# Fitting a minibinder to an LprI-like domain

The surface this binder covers is mostly helical, with acidic and basic side chains scattered among amides and exposed hydrophobic groups. It belongs to a lysozyme inhibitor LprI-like N-terminal domain-containing protein from Chromobacteriaceae, and the binder is a helical miniprotein of 85 residues. Every structure and binding outcome here is a prediction, with no laboratory measurement behind it.

The target sequence: MKSCLLALLALFASHAALAEDDPCQNANSTLEINDCKQKQFDARDKALNGRYRELLKKLRADEAQSGAKDKPSALLIQAQRKWIAFRDADCNTKYQIYIDGSIRNAVFLDCKIERTEQRLKELDPKLW

The starting binder: SKLERIISNLEFFIRLLRPLIEDFEADGGNTVDPEDFEEFKEEAKVFGIEDPTEEQYLAAKIAKFMKKLQERVMIFLQELKDELQ

Predicted starting complex, target first:
């Protein structure tokens, strides 16, 4: 029976896929690395805003027949506003921790990318 | 020359800002996007503004752009400080 071996290989493949090369590794300077990371964040943020709007449309359609006093779409609007504020504050905390180091901008941008990618997963319309 | 370095630094700064400007223009710039305006109205109601105007929408859209611009400038200025050390 090779089920355990196949599961172990799948776990290794999953970890390898999650450890994909950073496309910004080919940049030649800190300025170029940070520009590349800024572009990555901008793309993730745009994708998040699109998914958020898609989810709002779904919630509005579903709640049209509901007697709920607190509409899910209105609650999501509030949650997303607070989440953006959290992302900014959390990532600025990391920036200030590294304020004296040469990596402070990269740490800041990586934090925003990672938070935004996680939020994209949380707002998958299939989960709602 | 000194002038050539100044020009090069300014050109780099403009390149840092270009994606932000392009995204703002792709979202219609300083014009009302009807679908986006409807979304703005719903958000405004959640925060107690019952009938926001198109002018209020454009002001909020510009404020979001200005906040992103401020962040991009902060990053650029800190990078330049690091290179001048």
């Amino acid at each position: 029976m090779k089920s355990c071996l196949l599961a172990l290989l799948a776990l290794f493949a999953s970890h390898a896929a999650l450890a994909e090369d950073d496309p910004c590794q080919n940049a030649n300077s800190t300025l170029e690395i940070n520009d590349c990371k800024q572009k990555q964040f901008d793309a993730r943020d745009k994708a998040l805003n699109g998914r958020y709007r898609e989810l709002l449309k779904k919630l509005r359609a579903d709640e049209a027949q509901s007697g709920a006093k607190d509409k899910p779409s209105a609650l999501l609007i509030q949650a997303q506003r607070k989440w953006i504020a959290f992302r900014d504050a959390d990532c600025n905390t990391k920036y200030q921790i590294y304020i004296d180091g040469s990596i402070r901008n990269a740490v800041f941008l990586d934090c925003k990318i990672e938070r935004t990618e996680q939020r994209l997963k949380e707002l998958d319309p299939k989960l709602w | 020359s000194k002038l050539e370095r100044i020009i090069s630094n300014l050109e780099f700064f403009i390149r840092l800002l270009r994606p932000l400007i392009e995204d703002f223009e792709a979202d219609g710039g300083n014009t009302v996007d009807p679908e986006d305006f409807e979304e703005f109205k719903e958000e405004a109601k959640v925060f107690g503004i019952e009938d926001p105007t198109e002018e209020q929408y454009l002001a909020a859209k510009i404020a979001k752009f200005m906040k992103k611009l401020q962040e991009r400038v902060m990053i650029f200025l800190q990078e330049l400080k690091d290179e001048l050390q």

Each candidate is compared with the working design, the best binder so far, and only improvements carry forward.

## Helix 3 and the edge of helix 2

The binder's R72 rests against target Q38 and forms a salt bridge with target D42. If the working design acquires R72->E, which way does predicted binding move? Downward, most likely. The candidate cannot be placed reliably on the target, though repulsion between the new carboxylate and D42 is a plausible cause.

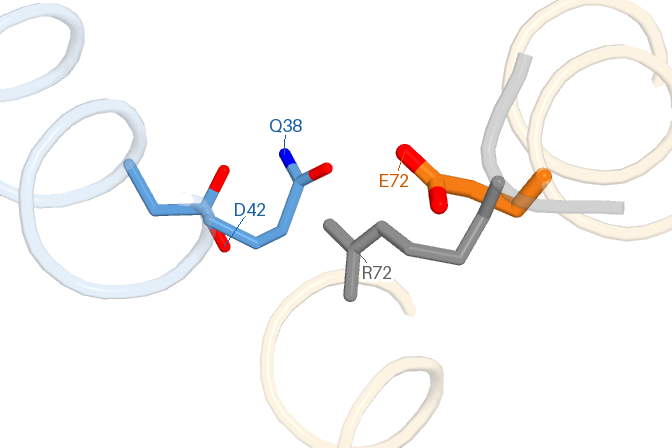
R72->E is overlaid on the earlier design's pose near target Q38 and D42, with the old side chain gray, the new one orange and target residues blue. In every panel, a dashed line is a polar contact in that particular model; the discussion ignores those that don't recur across predictions.

The binder's E83 has no consistent partner on the target. Is E83->F predicted to be an improvement? No, the two are roughly equal. Phenylalanine finds no lasting contact either, so its ring seems to add nothing.

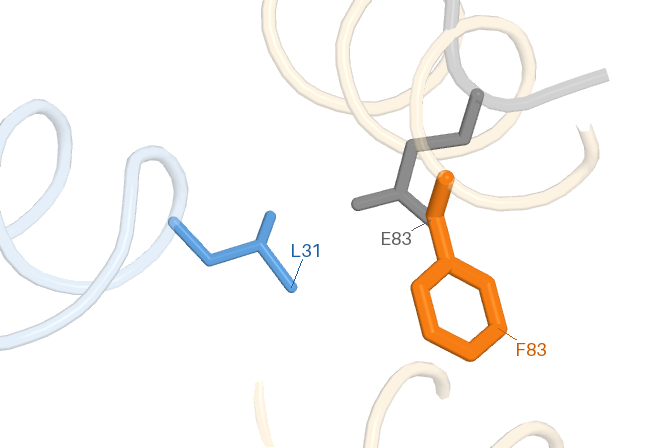
E83->F is shown near target L31.

Binder E42 grazes target R60 and I77, while binder E79 lies against target T30 and L31 and hydrogen-bonds to N34 and N105. Should we expect weaker binding from E42->L with E79->D? No, far better binding is predicted, and both changes are kept.

L42 settles against target R60, and D79 holds the same partners with a shorter side chain, which may cost less flexibility. Elsewhere, binder F76 picks up target L31, while binder Q78 lets go of target R104. Neither change can claim the gain alone.

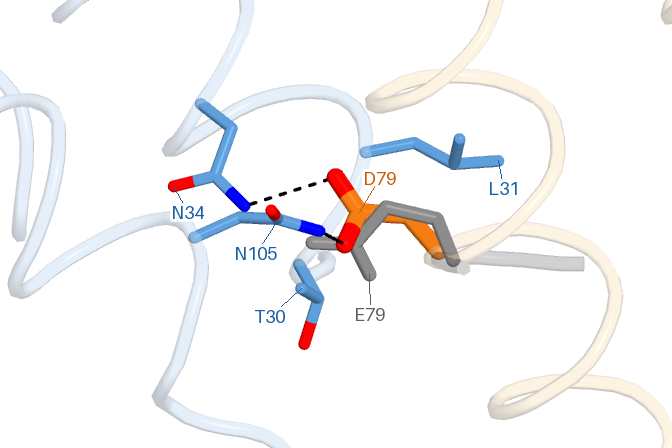
E79->D is shown with target T30, L31, N34 and N105.

## Helix 1

Binder L16 now only brushes target D35, and binder L20 has no regular contact. Where do L16->A and L20->F take predicted binding? Upward, and both join the working design.

A16 and F20 only skim target D35 and D42, respectively. However, binder N9 now meets target L31 and binder E35 pairs with target K57, so the benefit may come from a small shift in how the binder sits.

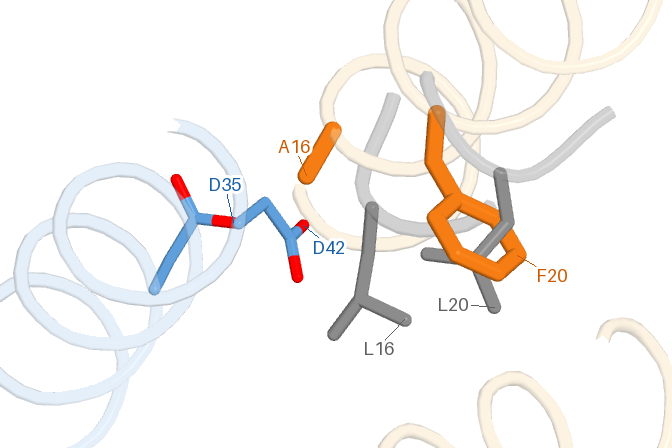
L16->A and L20->F are shown with target D35 and D42.

## Around the target's N34 and N105

Binder A16 lightly touches target D35, while binder D79 sits against target T30 and L31 and bonds to N34 and N105. Does A16->L with D79->V improve predicted binding? No, it is a large step backward.

L16 presses on D35 and V79 keeps the packing, but valine's side chain cannot hydrogen-bond. Binder Q78 also loses its bonds to target Y95 and N105. The broken polar network is a likely cause, though L16 may contribute.

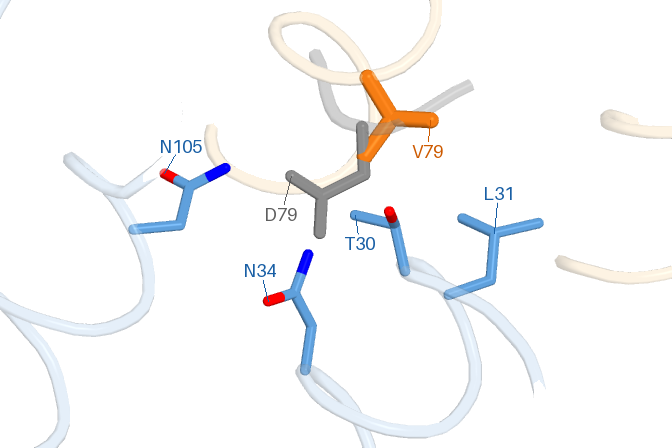
D79->V is shown with target T30, L31, N34 and N105.

Binder Q78 hydrogen-bonds to target Y95 and N105. Would Q78->L be expected to bind less well? No, comparable binding is expected. Leucine merely grazes target Y95, R104 and N105, but binder I75 gains a backbone hydrogen bond to N105, which may compensate.

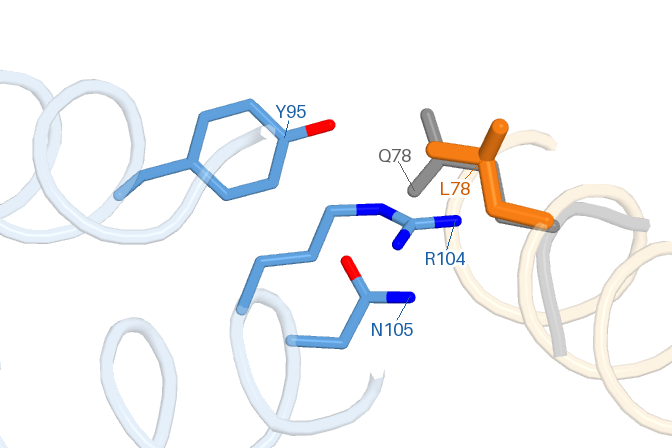
Q78->L is shown with target Y95, R104 and N105.

Binder A16 still skims target D35, and binder D79 still bonds to target N34 and N105. With A16->L and D79->P, which way does modelled binding go? Downward.

L16 again leans on D35, and P79 touches target T30 and L31 without aspartate's hydrogen bonds. Binder Q78 picks up a bond to N34, perhaps a partial substitute. Proline may also strain the helix, but the two changes cannot be separated.

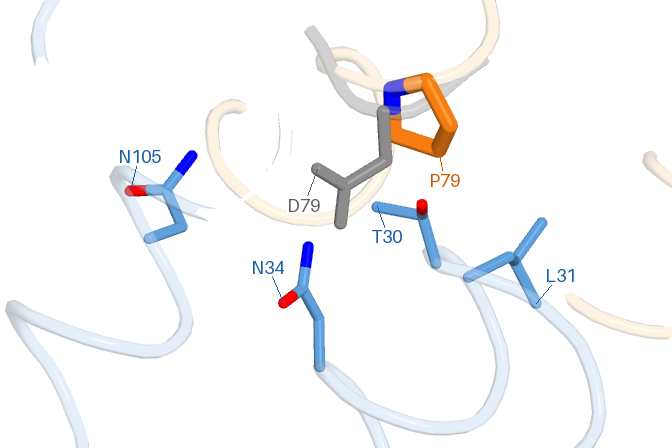
D79->P is shown with target T30, L31, N34 and N105.

## Polar contacts on helices 2 and 3

Binder E43 hydrogen-bonds to target Y52 and rests on I77, while binder D82 forms a salt bridge with target R104. Is E43->D with D82->L a predicted improvement? No, a step backward.

D43 keeps I77 and pairs with target R81 but loses Y52, and L82 trades its salt bridge for contact with target S102. Either lost polar interaction could explain the decline.

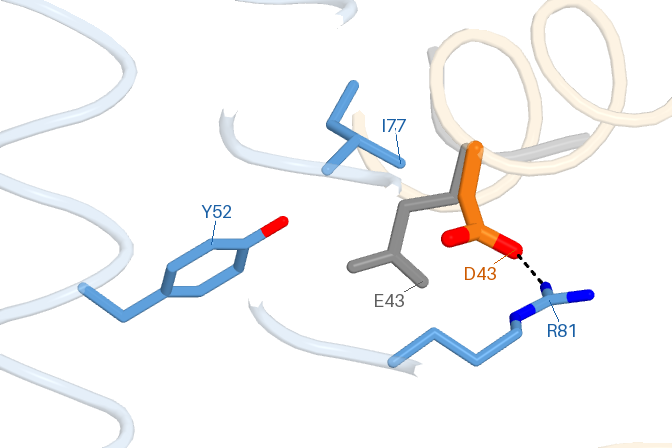
E43->D is shown with target Y52, I77 and R81.

Binder D79 engages target T30, L31, N34 and N105, and binder E83 just reaches L31. Should D79->I with E83->I weaken binding? Yes, much weaker binding is predicted.

I79 retains only L31, I83 finds no stable partner, and binder Q78 loses its bonds to target Y95 and N105. As with valine, a hydrocarbon seems a poor match for the target's amides.

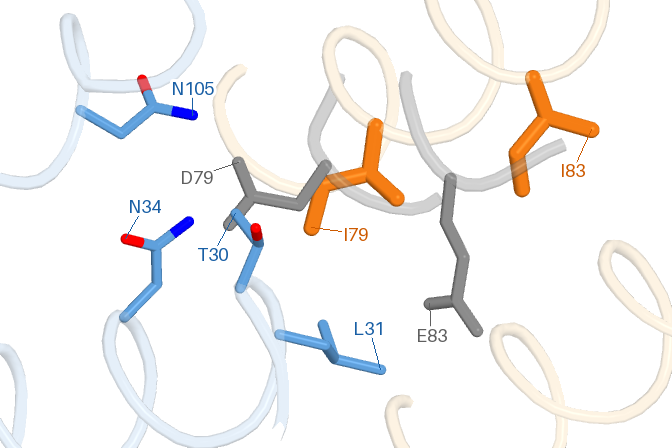
D79->I and E83->I are shown with target T30, L31, N34 and N105.

Binder A16 sits at the fringe of target D35, and binder R72 contacts target Q38 and D42. Where does predicted binding head with A16->V and R72->L? Sharply downward. No trustworthy bound arrangement emerges, so contacts cannot explain the drop. Leucine may suit this polar patch badly, and valine is a weaker helix former than alanine.

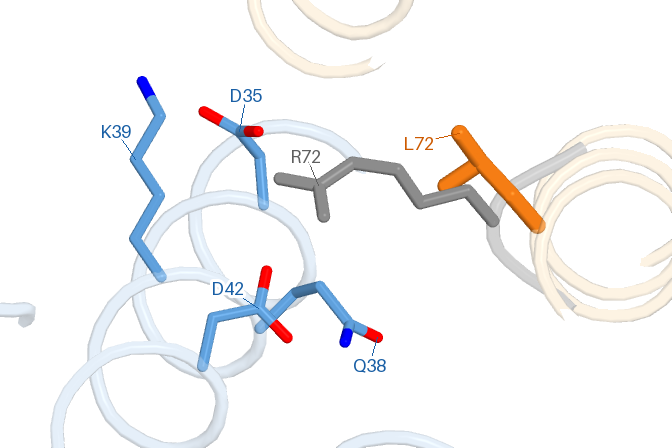
R72->L is shown with target D35, Q38, K39 and D42.

Binder D79 bonds to target N34 and N105, and its neighbor L80 brushes target L31. Is D79->S with L80->F predicted to do better? No, about the same.

S79 keeps the packing on target T30 and L31 and the bond to N34, while F80 has no persistent contact. A small polar group that reaches N34 may be enough, possibly helped by a new bond from binder E83 to target S29.

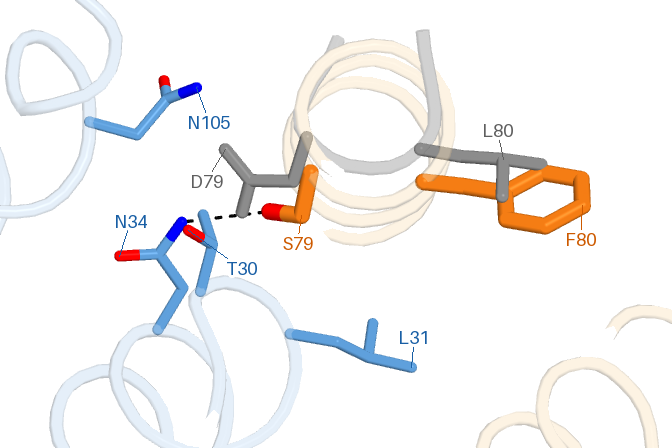
D79->S and L80->F are shown with target T30, L31, N34 and N105.

## Aromatic contacts on both sides

Binder F12 lies across target E32 and D35, while binder E71 rests on target F108 and pairs with K112. Would we anticipate weaker binding from F12->A with E71->S? Yes, that is the prediction. Neither smaller residue keeps a steady hold on the target, probably for lack of reach, and either loss could matter.

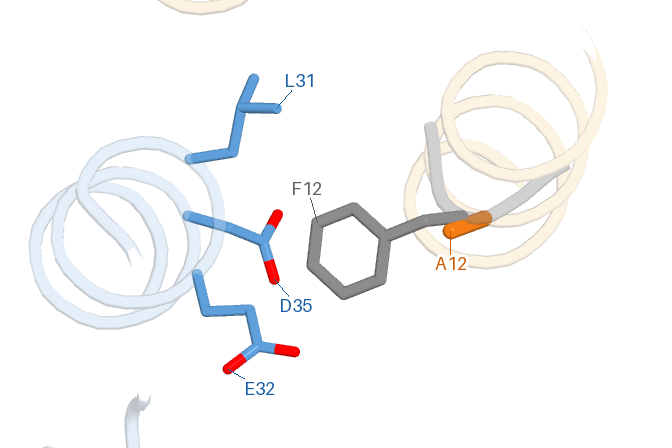
F12->A is shown with target L31, E32 and D35.

Binder F12 covers target E32 and D35, and binder E43 meets target Y52 and I77. How does computed binding respond to F12->V with E43->L? It falls steeply.

V12 loses touch with the target, and L43 keeps I77 but cannot bond to Y52. Binder F47 also slips off target I77 and Q78. Loosening two helices at once may explain the size of the drop.

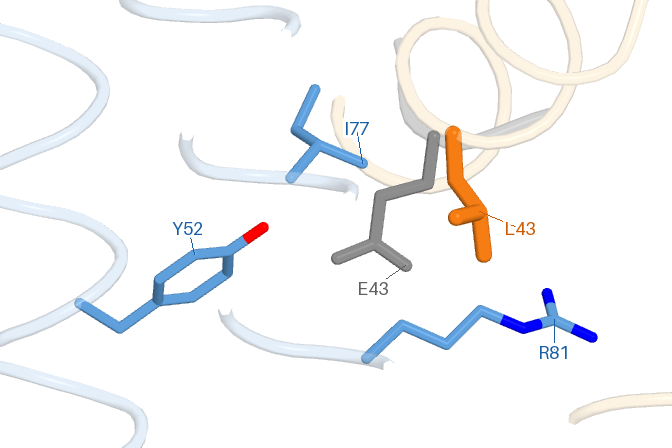
E43->L is shown with target Y52, I77 and R81.

Binder E71 touches target F108 and forms a salt bridge with K112. Is the charge reversal E71->R predicted to help? No, the result is roughly equal. Arginine loses the bridge but stays on F108 and hydrogen-bonds to target N92, suggesting that reach matters more here than charge.

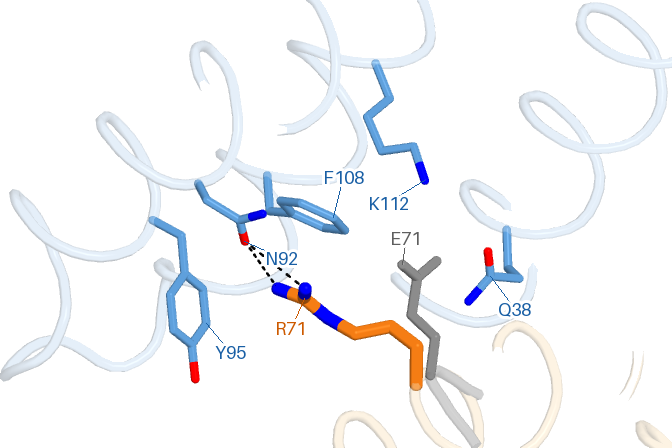
E71->R is shown with target Q38, N92, Y95, F108 and K112.

## Along the target's R53 and D42

Binder E39 lies along target R53 and forms a salt bridge with it. Is E39->I expected to bind less well? No, better binding is expected, and the change is kept. Isoleucine still rests against R53, plausibly suiting the arginine's hydrocarbon stem, while binder D36 supplies a partner for its charge.

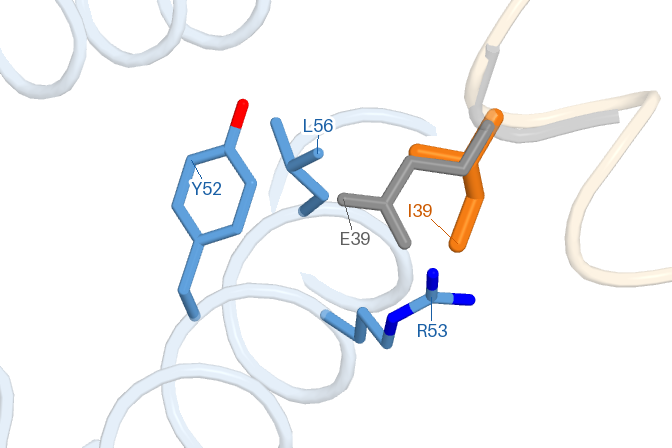
E39->I is shown with target Y52, R53 and L56.

Binder R72 still leans on target Q38 and pairs with D42. Which way does R72->S move predicted binding? Probably nowhere, so arginine stays.

Serine hydrogen-bonds to Q38, binder A16 and P19 gain contacts with target K39, and binder F20 settles onto D42. These may offset the loss of both R72's salt bridge and the one between binder K68 and target D45.

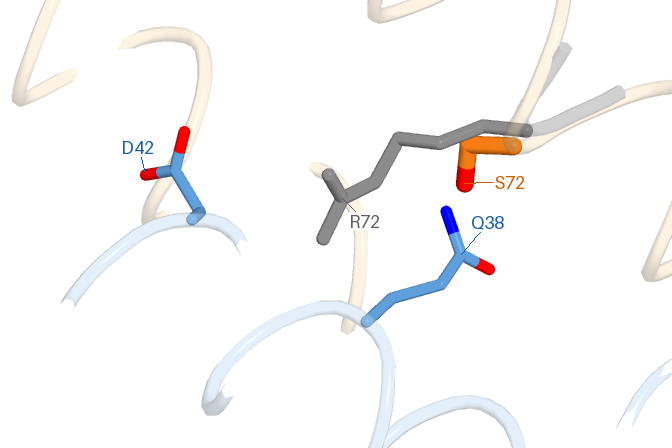
R72->S is shown with target Q38 and D42.

## The whole interface

The best design overall is the E39->I candidate, which also carries L16->A, L20->F, E42->L and E79->D. It is predicted to bind far better than the start, and its interface is modelled with confidence.

Its sequence: SKLERIISNLEFFIRALRPFIEDFEADGGNTVDPEDFEIFKLEAKVFGIEDPTEEQYLAAKIAKFMKKLQERVMIFLQDLKDELQ

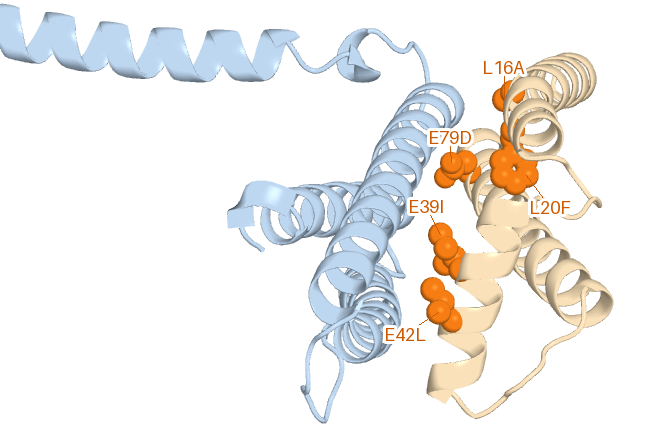
The final complex shows the target in pale blue and the binder in pale orange, with side chains that differ from the start as orange spheres.

On binder helix 3, the predictions favor a short polar residue at 79, aspartate or serine, that can hydrogen-bond to target N34. Position 71 accepts a long side chain of either charge against target F108, and 72 accepts arginine or serine against target Q38. Leucine at 78 or phenylalanine at 83 makes little difference.

On helix 2, they favor isoleucine at 39 against target R53. Evidence from paired changes also supports leucine at 42 against target R60 and glutamate at 43 reaching target Y52, along with the binder's F12, A16 and F20 on helix 1.

The predictions argue against glutamate at binder position 72. With the caution due to paired changes, they also disfavor leucine there, valine, isoleucine or proline at 79, a small residue at 12, and side chains at 43 that give up the bond to target Y52.